# Mutating a minibinder against an ImmA/IrrE family metallo-endopeptidase

The target is an ImmA/IrrE family metallo-endopeptidase from a Syntrophomonadaceae bacterium, possibly a single domain of it.

Target sequence: MKPRYSFVCMRARNLHKNIMHPPAPVYDIARTVARVVYTNEPVIRDAACFYLYEHKDPCIFINMYANENRIHYSIAHEVAHIVLDHFEILKKYAQKLGIPINDKLFFWCDVPKIKPLLNALEREAEIFAAELLMPIKWLDKPRNKNDFENLRDSLGVSNQALIYRLDETGIIPRTVIKRILNGQQVGVRTPW

Starting binder, 64 residues: MSEEDEELLRHLANLARQIFEAYGGDEDVLVDFFDRFARKYGKNPELRRRIREAGQEVIEESRR

Computed backbone of the complex, before any changes:
């Protein structure tokens, strides 16, 4: 199965159509598609989705102590599995191949026999999260480190997430971003 | 068993109680959860057994 790029982008855009300004309200979005449970257990590093097949009942667990910029991307990723119907796609594909999925409760884990499908669904979740958190309409080309950091903070994402997004959209190449971020002299940190 | 393994068991048990509460106390859900976690985190047969035993204790706790 290939990633459904147009479908993924359409689903993210639908959730985004009434959001005028960054950041995307991922906690509120999560609550519209699943029950949300907060946890401090480190087995859930950032977020995880559990899905009860019997009732088609998703629940997103969110770690209360996760890094705020990392957690937004993690929540968007889990929302993707729900709104892109990944749990039901997984069940249907496994049934077609005669691979039993006997779990009442599913959480996203490695199932070796269907790894190519899992990779495609994970790629869909990555595309969805990027579209939801960093839609092109919110991406102004950063001219310097301050522009980049202000954009990053407004979006509520990590450096790495924003670098990757600006590069993949063609707004500014990764190599140029890294020069902007490293344009400060060695051993000197900007006091601000 | 190491101190790290004992800490893992405690964290898994605590998380399982939260899942149990979230999904209305379905014991089969907890059995499935601990079986999958034993496969993922159980680096040796003893730890896998201990993870499953922790799950049974959470179930028994819920019955009291």

The target site combines strands bearing Phe50, Leu52, Phe61 and Leu105 to Phe107 with loops bearing Glu41 to Ile44 and Asn102 to Lys104. Binder helix 1 runs from the first of these loops across Phe61 and Phe50, while helix 2 reaches Lys104 and Phe107. All structures here are modeled, so every effect on binding is a prediction rather than a measurement. Each step is compared with the best design so far, called the reference.

## Step 1: D26N

D26N is favored by the calculation and enters the reference. Asp26, in the binder loop between the helices, forms a salt bridge with target Lys104 but lies near target Glu54. Neutral Asn26 only grazes target Leu52. Relief from charge repulsion may outweigh the lost salt bridge.

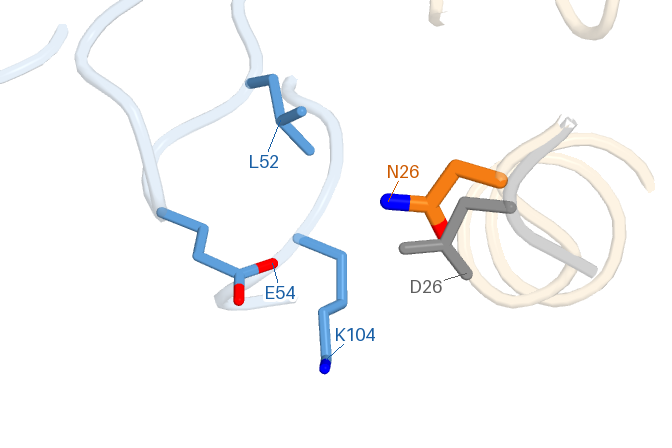
D26N near target Leu52, Glu54 and Lys104, with the old side chain gray, the new one orange and target residues blue. The close-ups each come from a single predicted structure, whose polar contacts are dashed; the text follows the consensus of the predictions, so the two can differ.

## Step 2: D32E

The predicted effect of D32E is strongly negative. In helix 2, Asp32 hydrogen-bonds to target Asn102 and the Leu105 backbone, whereas the longer Glu32 merely rests against target Lys104. Binder Tyr23 also loses its bond to the target Phe50 backbone. In this background, the extra methylene seems hard to accommodate.

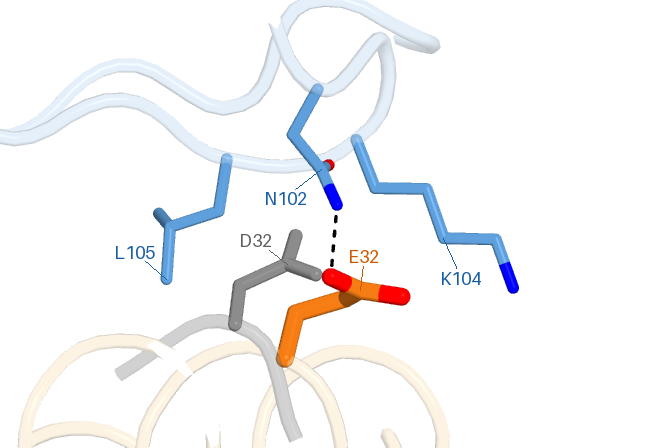
D32E beside target Asn102, Lys104 and Leu105.

## Step 3: H11Q/D28S/F33S/R36I

H11Q/D28S/F33S/R36I is superior by the score and becomes the reference. Gln11 exchanges histidine's hydrogen bond to target Glu41 for one to the Val43 backbone. Ser28 replaces a salt bridge to target Lys104 with a hydrogen bond. Ile36 gives up arginine's bond to the target Leu105 backbone and lays a nonpolar side chain against Leu105 and Phe106. Binder position 33 has no persistent contact immediately before or after. No single mutation can be credited.

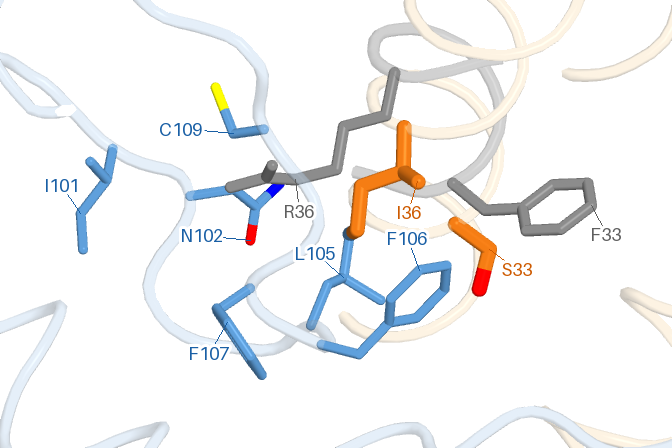
R36I and F33S with target Asn102, Leu105, Phe106 and Phe107.

## Step 4: Q11Y/N14F/L15S/Q18M

The calculation strongly disfavors Q11Y/N14F/L15S/Q18M. The variant cannot be placed reliably, so its contacts are unknown. In the reference, binder Gln11, Asn14 and Gln18 hydrogen-bond along the target stretch from Tyr38 to Val43, and Leu15 meets target Ile44 and Phe61. Replacing them together probably strips helix 1 of both polar and hydrophobic support.

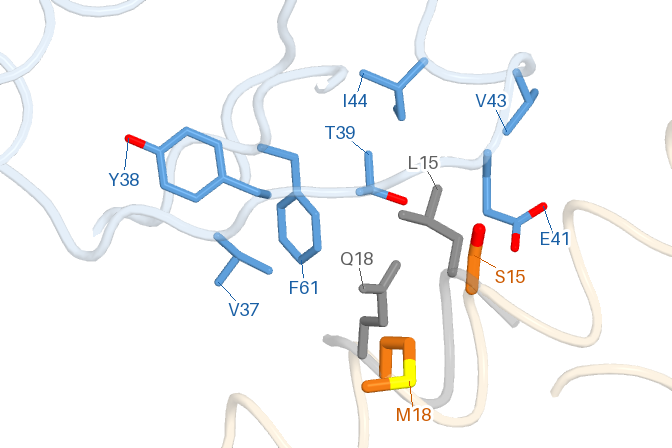
Q18M and L15S laid onto the earlier design's pose, near target Tyr38, Thr39, Ile44 and Phe61.

## Step 5: L15K

L15K is far inferior by the score, and no dependable binding arrangement emerges. Binder Leu15 sits against target Ile44 and Phe61, nonpolar neighbors that would likely offer little compensation for burying lysine's charge.

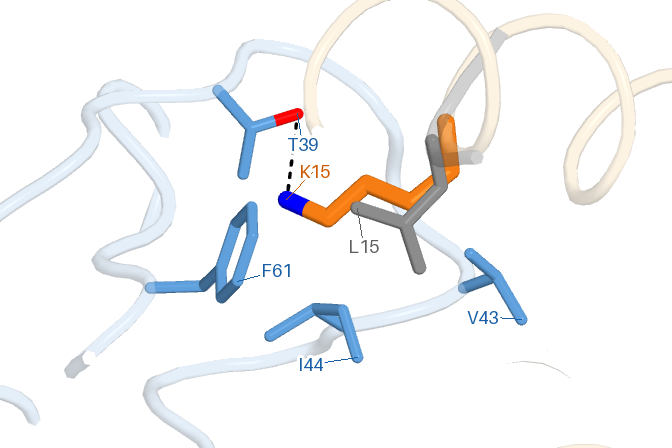
L15K among target Thr39, Val43, Ile44 and Phe61.

## Step 6: I19F/V29A/D32E/F37L

For I19F/V29A/D32E/F37L, the predicted effect is negative. Phe19 keeps isoleucine's contacts with target Phe50 and Phe61 and adds Leu105, which Ala29 also brushes. Binder position 37 switches from target Phe50 to Phe107. Binder positions 32 and 35 lose hydrogen bonds to target Asn102, and the salt bridge to Lys104 disappears. These polar losses may outweigh the added packing, but the mutations' shares are unresolved.

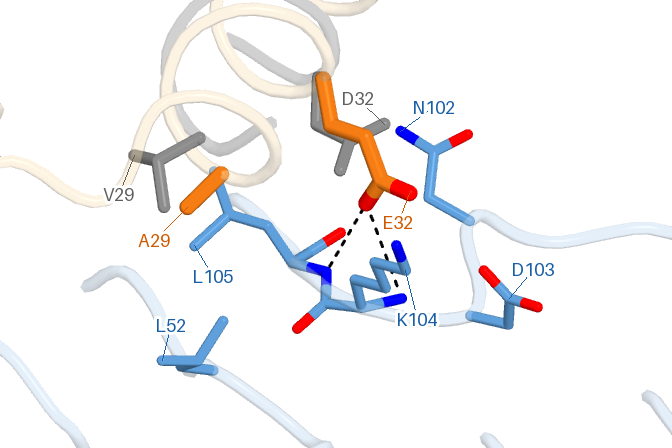
D32E and V29A near target Leu52, Asn102, Lys104 and Leu105.

## Step 7: N14E/Y23M/I36L/Y41T

N14E/Y23M/I36L/Y41T is heavily disfavored. With no trustworthy model of this complex, explanations rest on the old contacts. Methionine lacks the hydroxyl that lets binder Tyr23 bond to the target backbone at Phe50, Asp57 and Cys59, and Glu14 could repel target Glu41. Packing by binder Ile36 on target Leu105 and Phe106, and by binder Tyr41 on target Val43, may suffer too.

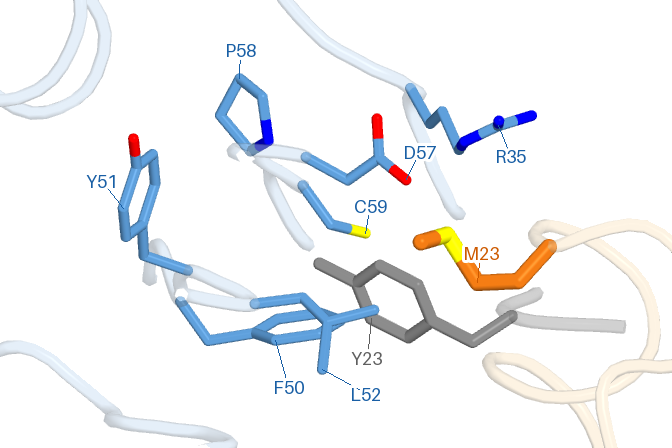
Y23M with target Phe50, Leu52, Asp57 and Cys59.

## Step 8: V29A

On its own, V29A has a positive predicted effect and is carried forward. In helix 2, Val29 lightly touches target Leu52, while Ala29 skims both Leu52 and Leu105. Binder Tyr23 gains packing against target Leu105, although binder Asp32 trades side-chain interactions with target Asn102 and Lys104 for a bond to the Lys104 backbone. The smaller residue may let its neighbors settle. Its presence in step 6 shows how a losing combination can conceal a useful mutation.

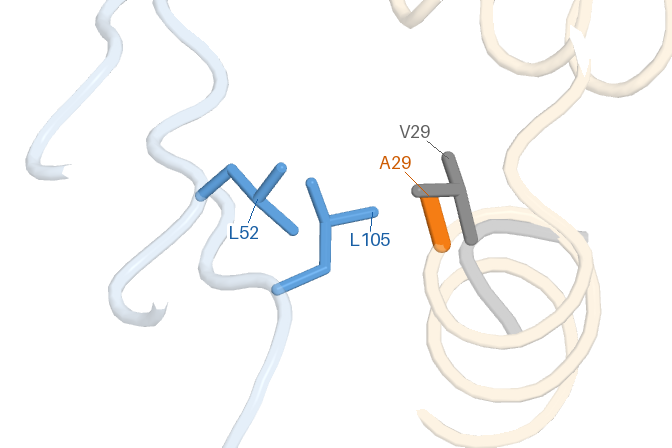
V29A beside target Leu52 and Leu105.

## Step 9: S33F

The reversion S33F is inferior by the score. Ser33 scarcely reaches target Leu105, whereas Phe33 contacts target Phe50, Leu52, Cys59 and Phe61. However, the binder shifts, separating its Gln18 from target Tyr38 and Phe61 and its Ile19 from target Phe50. The ring appears to gain packing at the expense of helix 1.

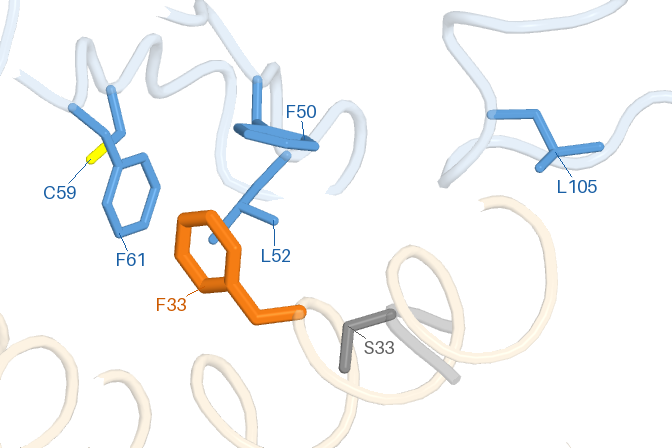
S33F with target Phe50, Leu52, Cys59, Phe61 and Leu105.

## Step 10: L8I/Q11M/A29V/Y41F

L8I/Q11M/A29V/Y41F has a large negative predicted effect. Met11 still lies against target Pro42 and Val43 but lacks glutamine's backbone hydrogen bond. Ile8 and Phe41 no longer maintain contact with target Val43, and Val29 reverses step 8. A looser hold on this target loop plausibly contributes.

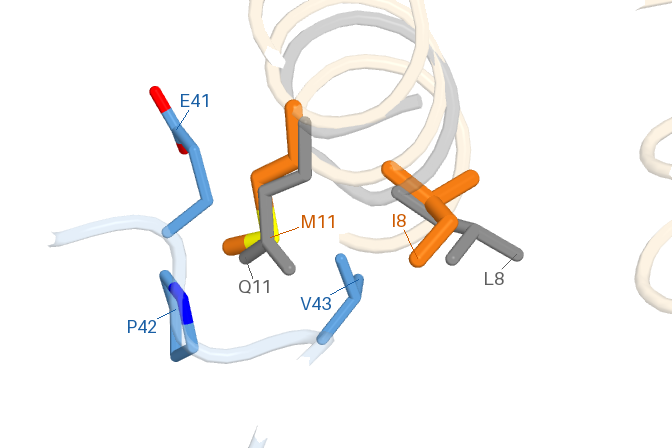
Q11M and L8I beside target Glu41, Pro42 and Val43.

## Step 11: L15S/Q18L/D32W/R39L

The calculation disfavors L15S/Q18L/D32W/R39L. Small, polar Ser15 makes only glancing contacts where leucine meets target Ile44 and Phe61. Leu18 retains packing but loses hydrogen bonds to target Tyr38 and Thr39. Trp32 likewise loses bonds to the target Lys104 and Leu105 backbone, and Leu39 leaves target Asn102. Hydrophobic contact apparently fails to compensate.

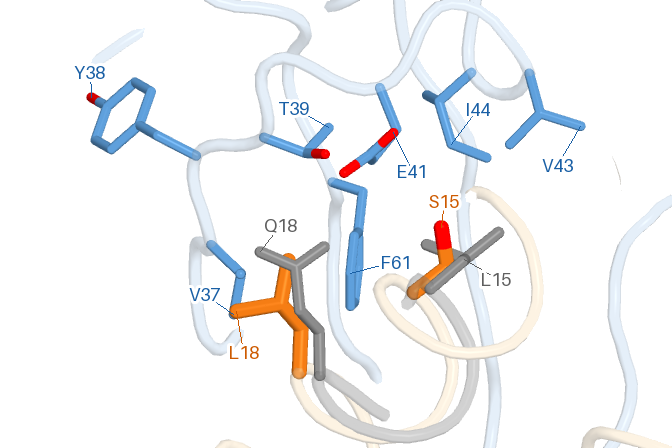
Q18L and L15S near target Tyr38, Thr39, Ile44 and Phe61.

## Step 12: Q18S/Y23D/I36F/R39E

By the score, Q18S/Y23D/I36F/R39E is greatly inferior. Asp23 gains a salt bridge to target Arg35 but forfeits tyrosine's backbone bonds and approaches the like charge of target Asp57. Ser18 loses glutamine's hydrogen bonds. The binder moves, with Phe36 meeting target Phe50 and Leu105, and Glu39 touching Leu105 instead of bonding to target Asn102. Any of these changes could contribute.

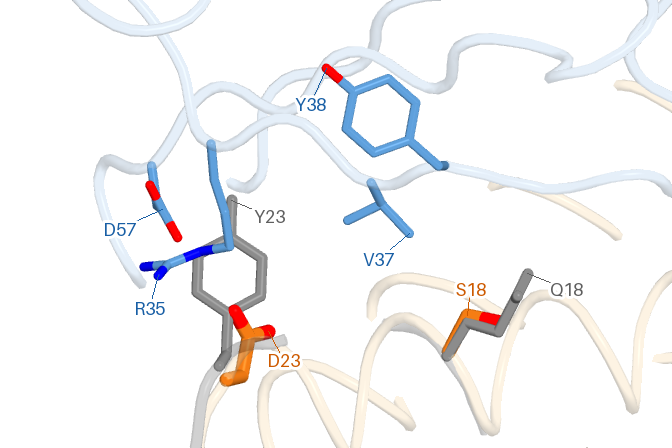
Y23D and Q18S, with the old binder laid onto the new pose, near target Arg35, Val37, Tyr38 and Asp57.

## Step 13: L15Y

L15Y is strongly disfavored by the calculation. Tyr15 adds target Val43 and Phe50 to leucine's partners, Ile44 and Phe61, but helix 2 loses contacts with target Asn102 and Lys104. The larger ring may disturb how the two helices sit together on the target.

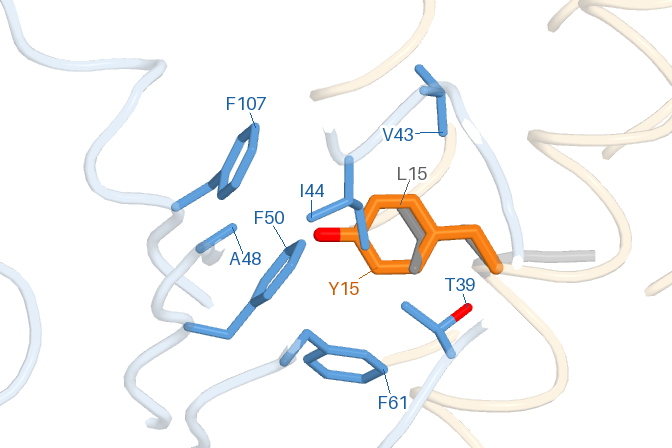
L15Y among target Val43, Ile44, Phe50 and Phe61.

## Step 14: Q11W/L15V/I19F/K40M

The predicted effect of Q11W/L15V/I19F/K40M is sharply negative, and the binder's placement is uncertain. The mutations replace Gln11, which bonds to the target Val43 backbone, and Lys40, which rests on target Phe107. They also reshape the aliphatic pair facing target Phe61, perhaps spoiling its fit.

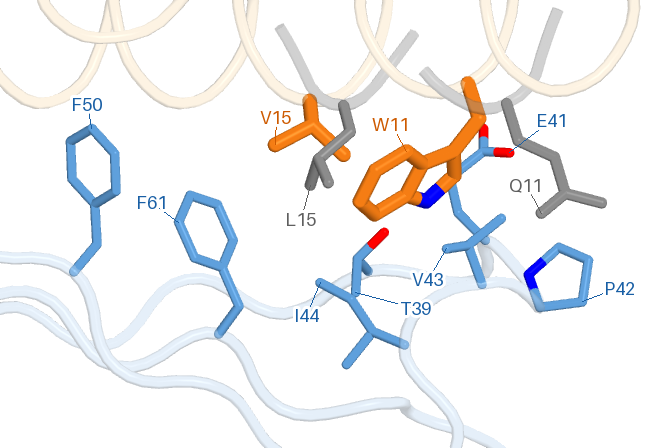
Q11W and L15V with target Pro42, Val43, Ile44 and Phe61.

## Step 15: D32E

In the present background, D32E is essentially neutral by the score, and the reference keeps Asp32. Glu32 loses aspartate's bonds to the target Lys104 and Leu105 backbone but hydrogen-bonds to target Asn102. That compensation, absent in step 2, may explain why the same mutation now fares differently.

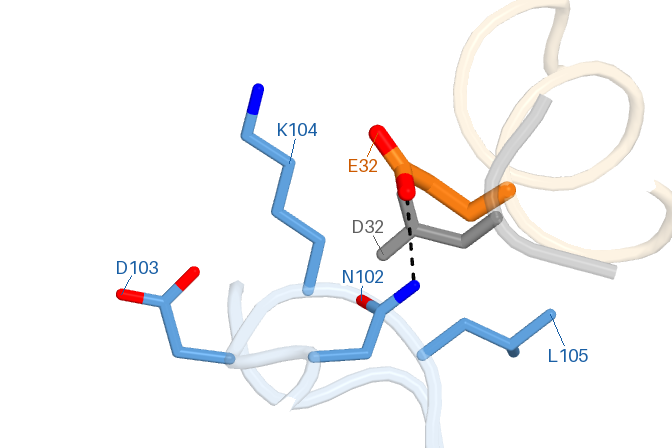
D32E alongside target Asn102, Asp103, Lys104 and Leu105.

## Step 16: R39A

R39A is disfavored by the calculation. In helix 2, Arg39 hydrogen-bonds to target Asn102, whereas Ala39 contacts target Leu105 as the binder repositions. Binder Ile19 and Tyr23 lose interactions with target Phe50, suggesting that arginine helps hold the overall orientation.

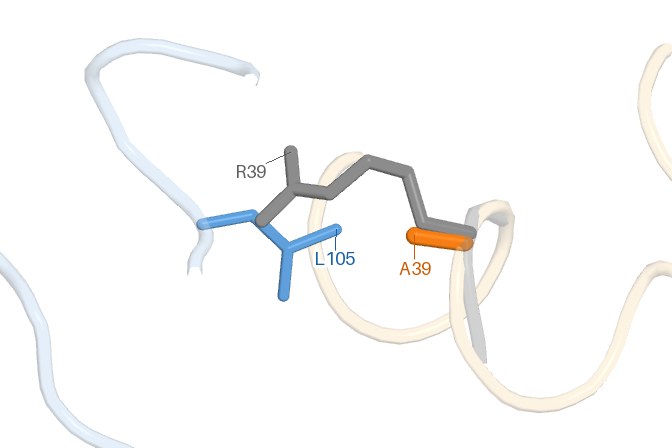
R39A near target Leu105, with the old binder laid onto the new pose.

## What the predictions favor

The best design is the step 8 reference, H11Q/D26N/D28S/V29A/F33S/R36I. It is far superior to the start by the score, and its interface is modeled with confidence.

Final sequence: MSEEDEELLRQLANLARQIFEAYGGNESALVDSFDIFARKYGKNPELRRRIREAGQEVIEESRR

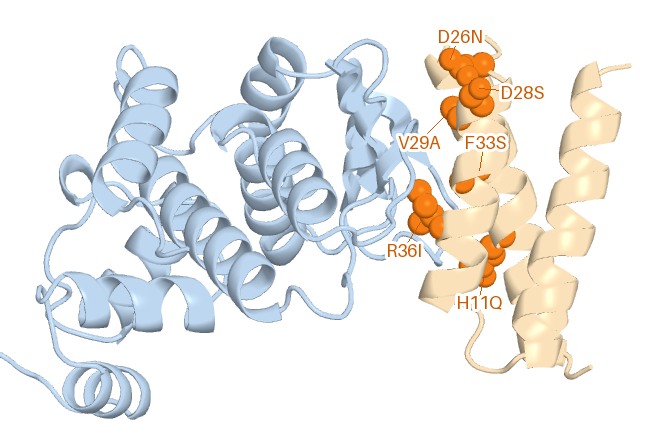
The final complex, with the target pale blue, the binder pale orange and side chains that differ from the start as orange spheres.

On helix 1, the predictions favor medium-sized aliphatic residues, Leu15 and Ile19, over target Ile44, Phe50 and Phe61. Hydrogen-bonding side chains flank them: Gln11, Asn14 and Gln18 follow target Tyr38 to Val43, while Tyr23 combines aromatic packing with bonds to the target backbone. Of these binder positions, only 15 is tested alone.

On helix 2, they favor hydrophobic Ile36 against target Leu105 to Phe107, polar Asp32, Asp35 and Arg39 around the target Asn102 loop, and small residues at 29 and 33. Neutral asparagine is preferred to aspartate at binder loop position 26.

The changes to avoid in the binder, by these predictions, are lysine or tyrosine at 15, a bulky ring at 33, and combinations that sacrifice hydrogen bonds for extra nonpolar contact.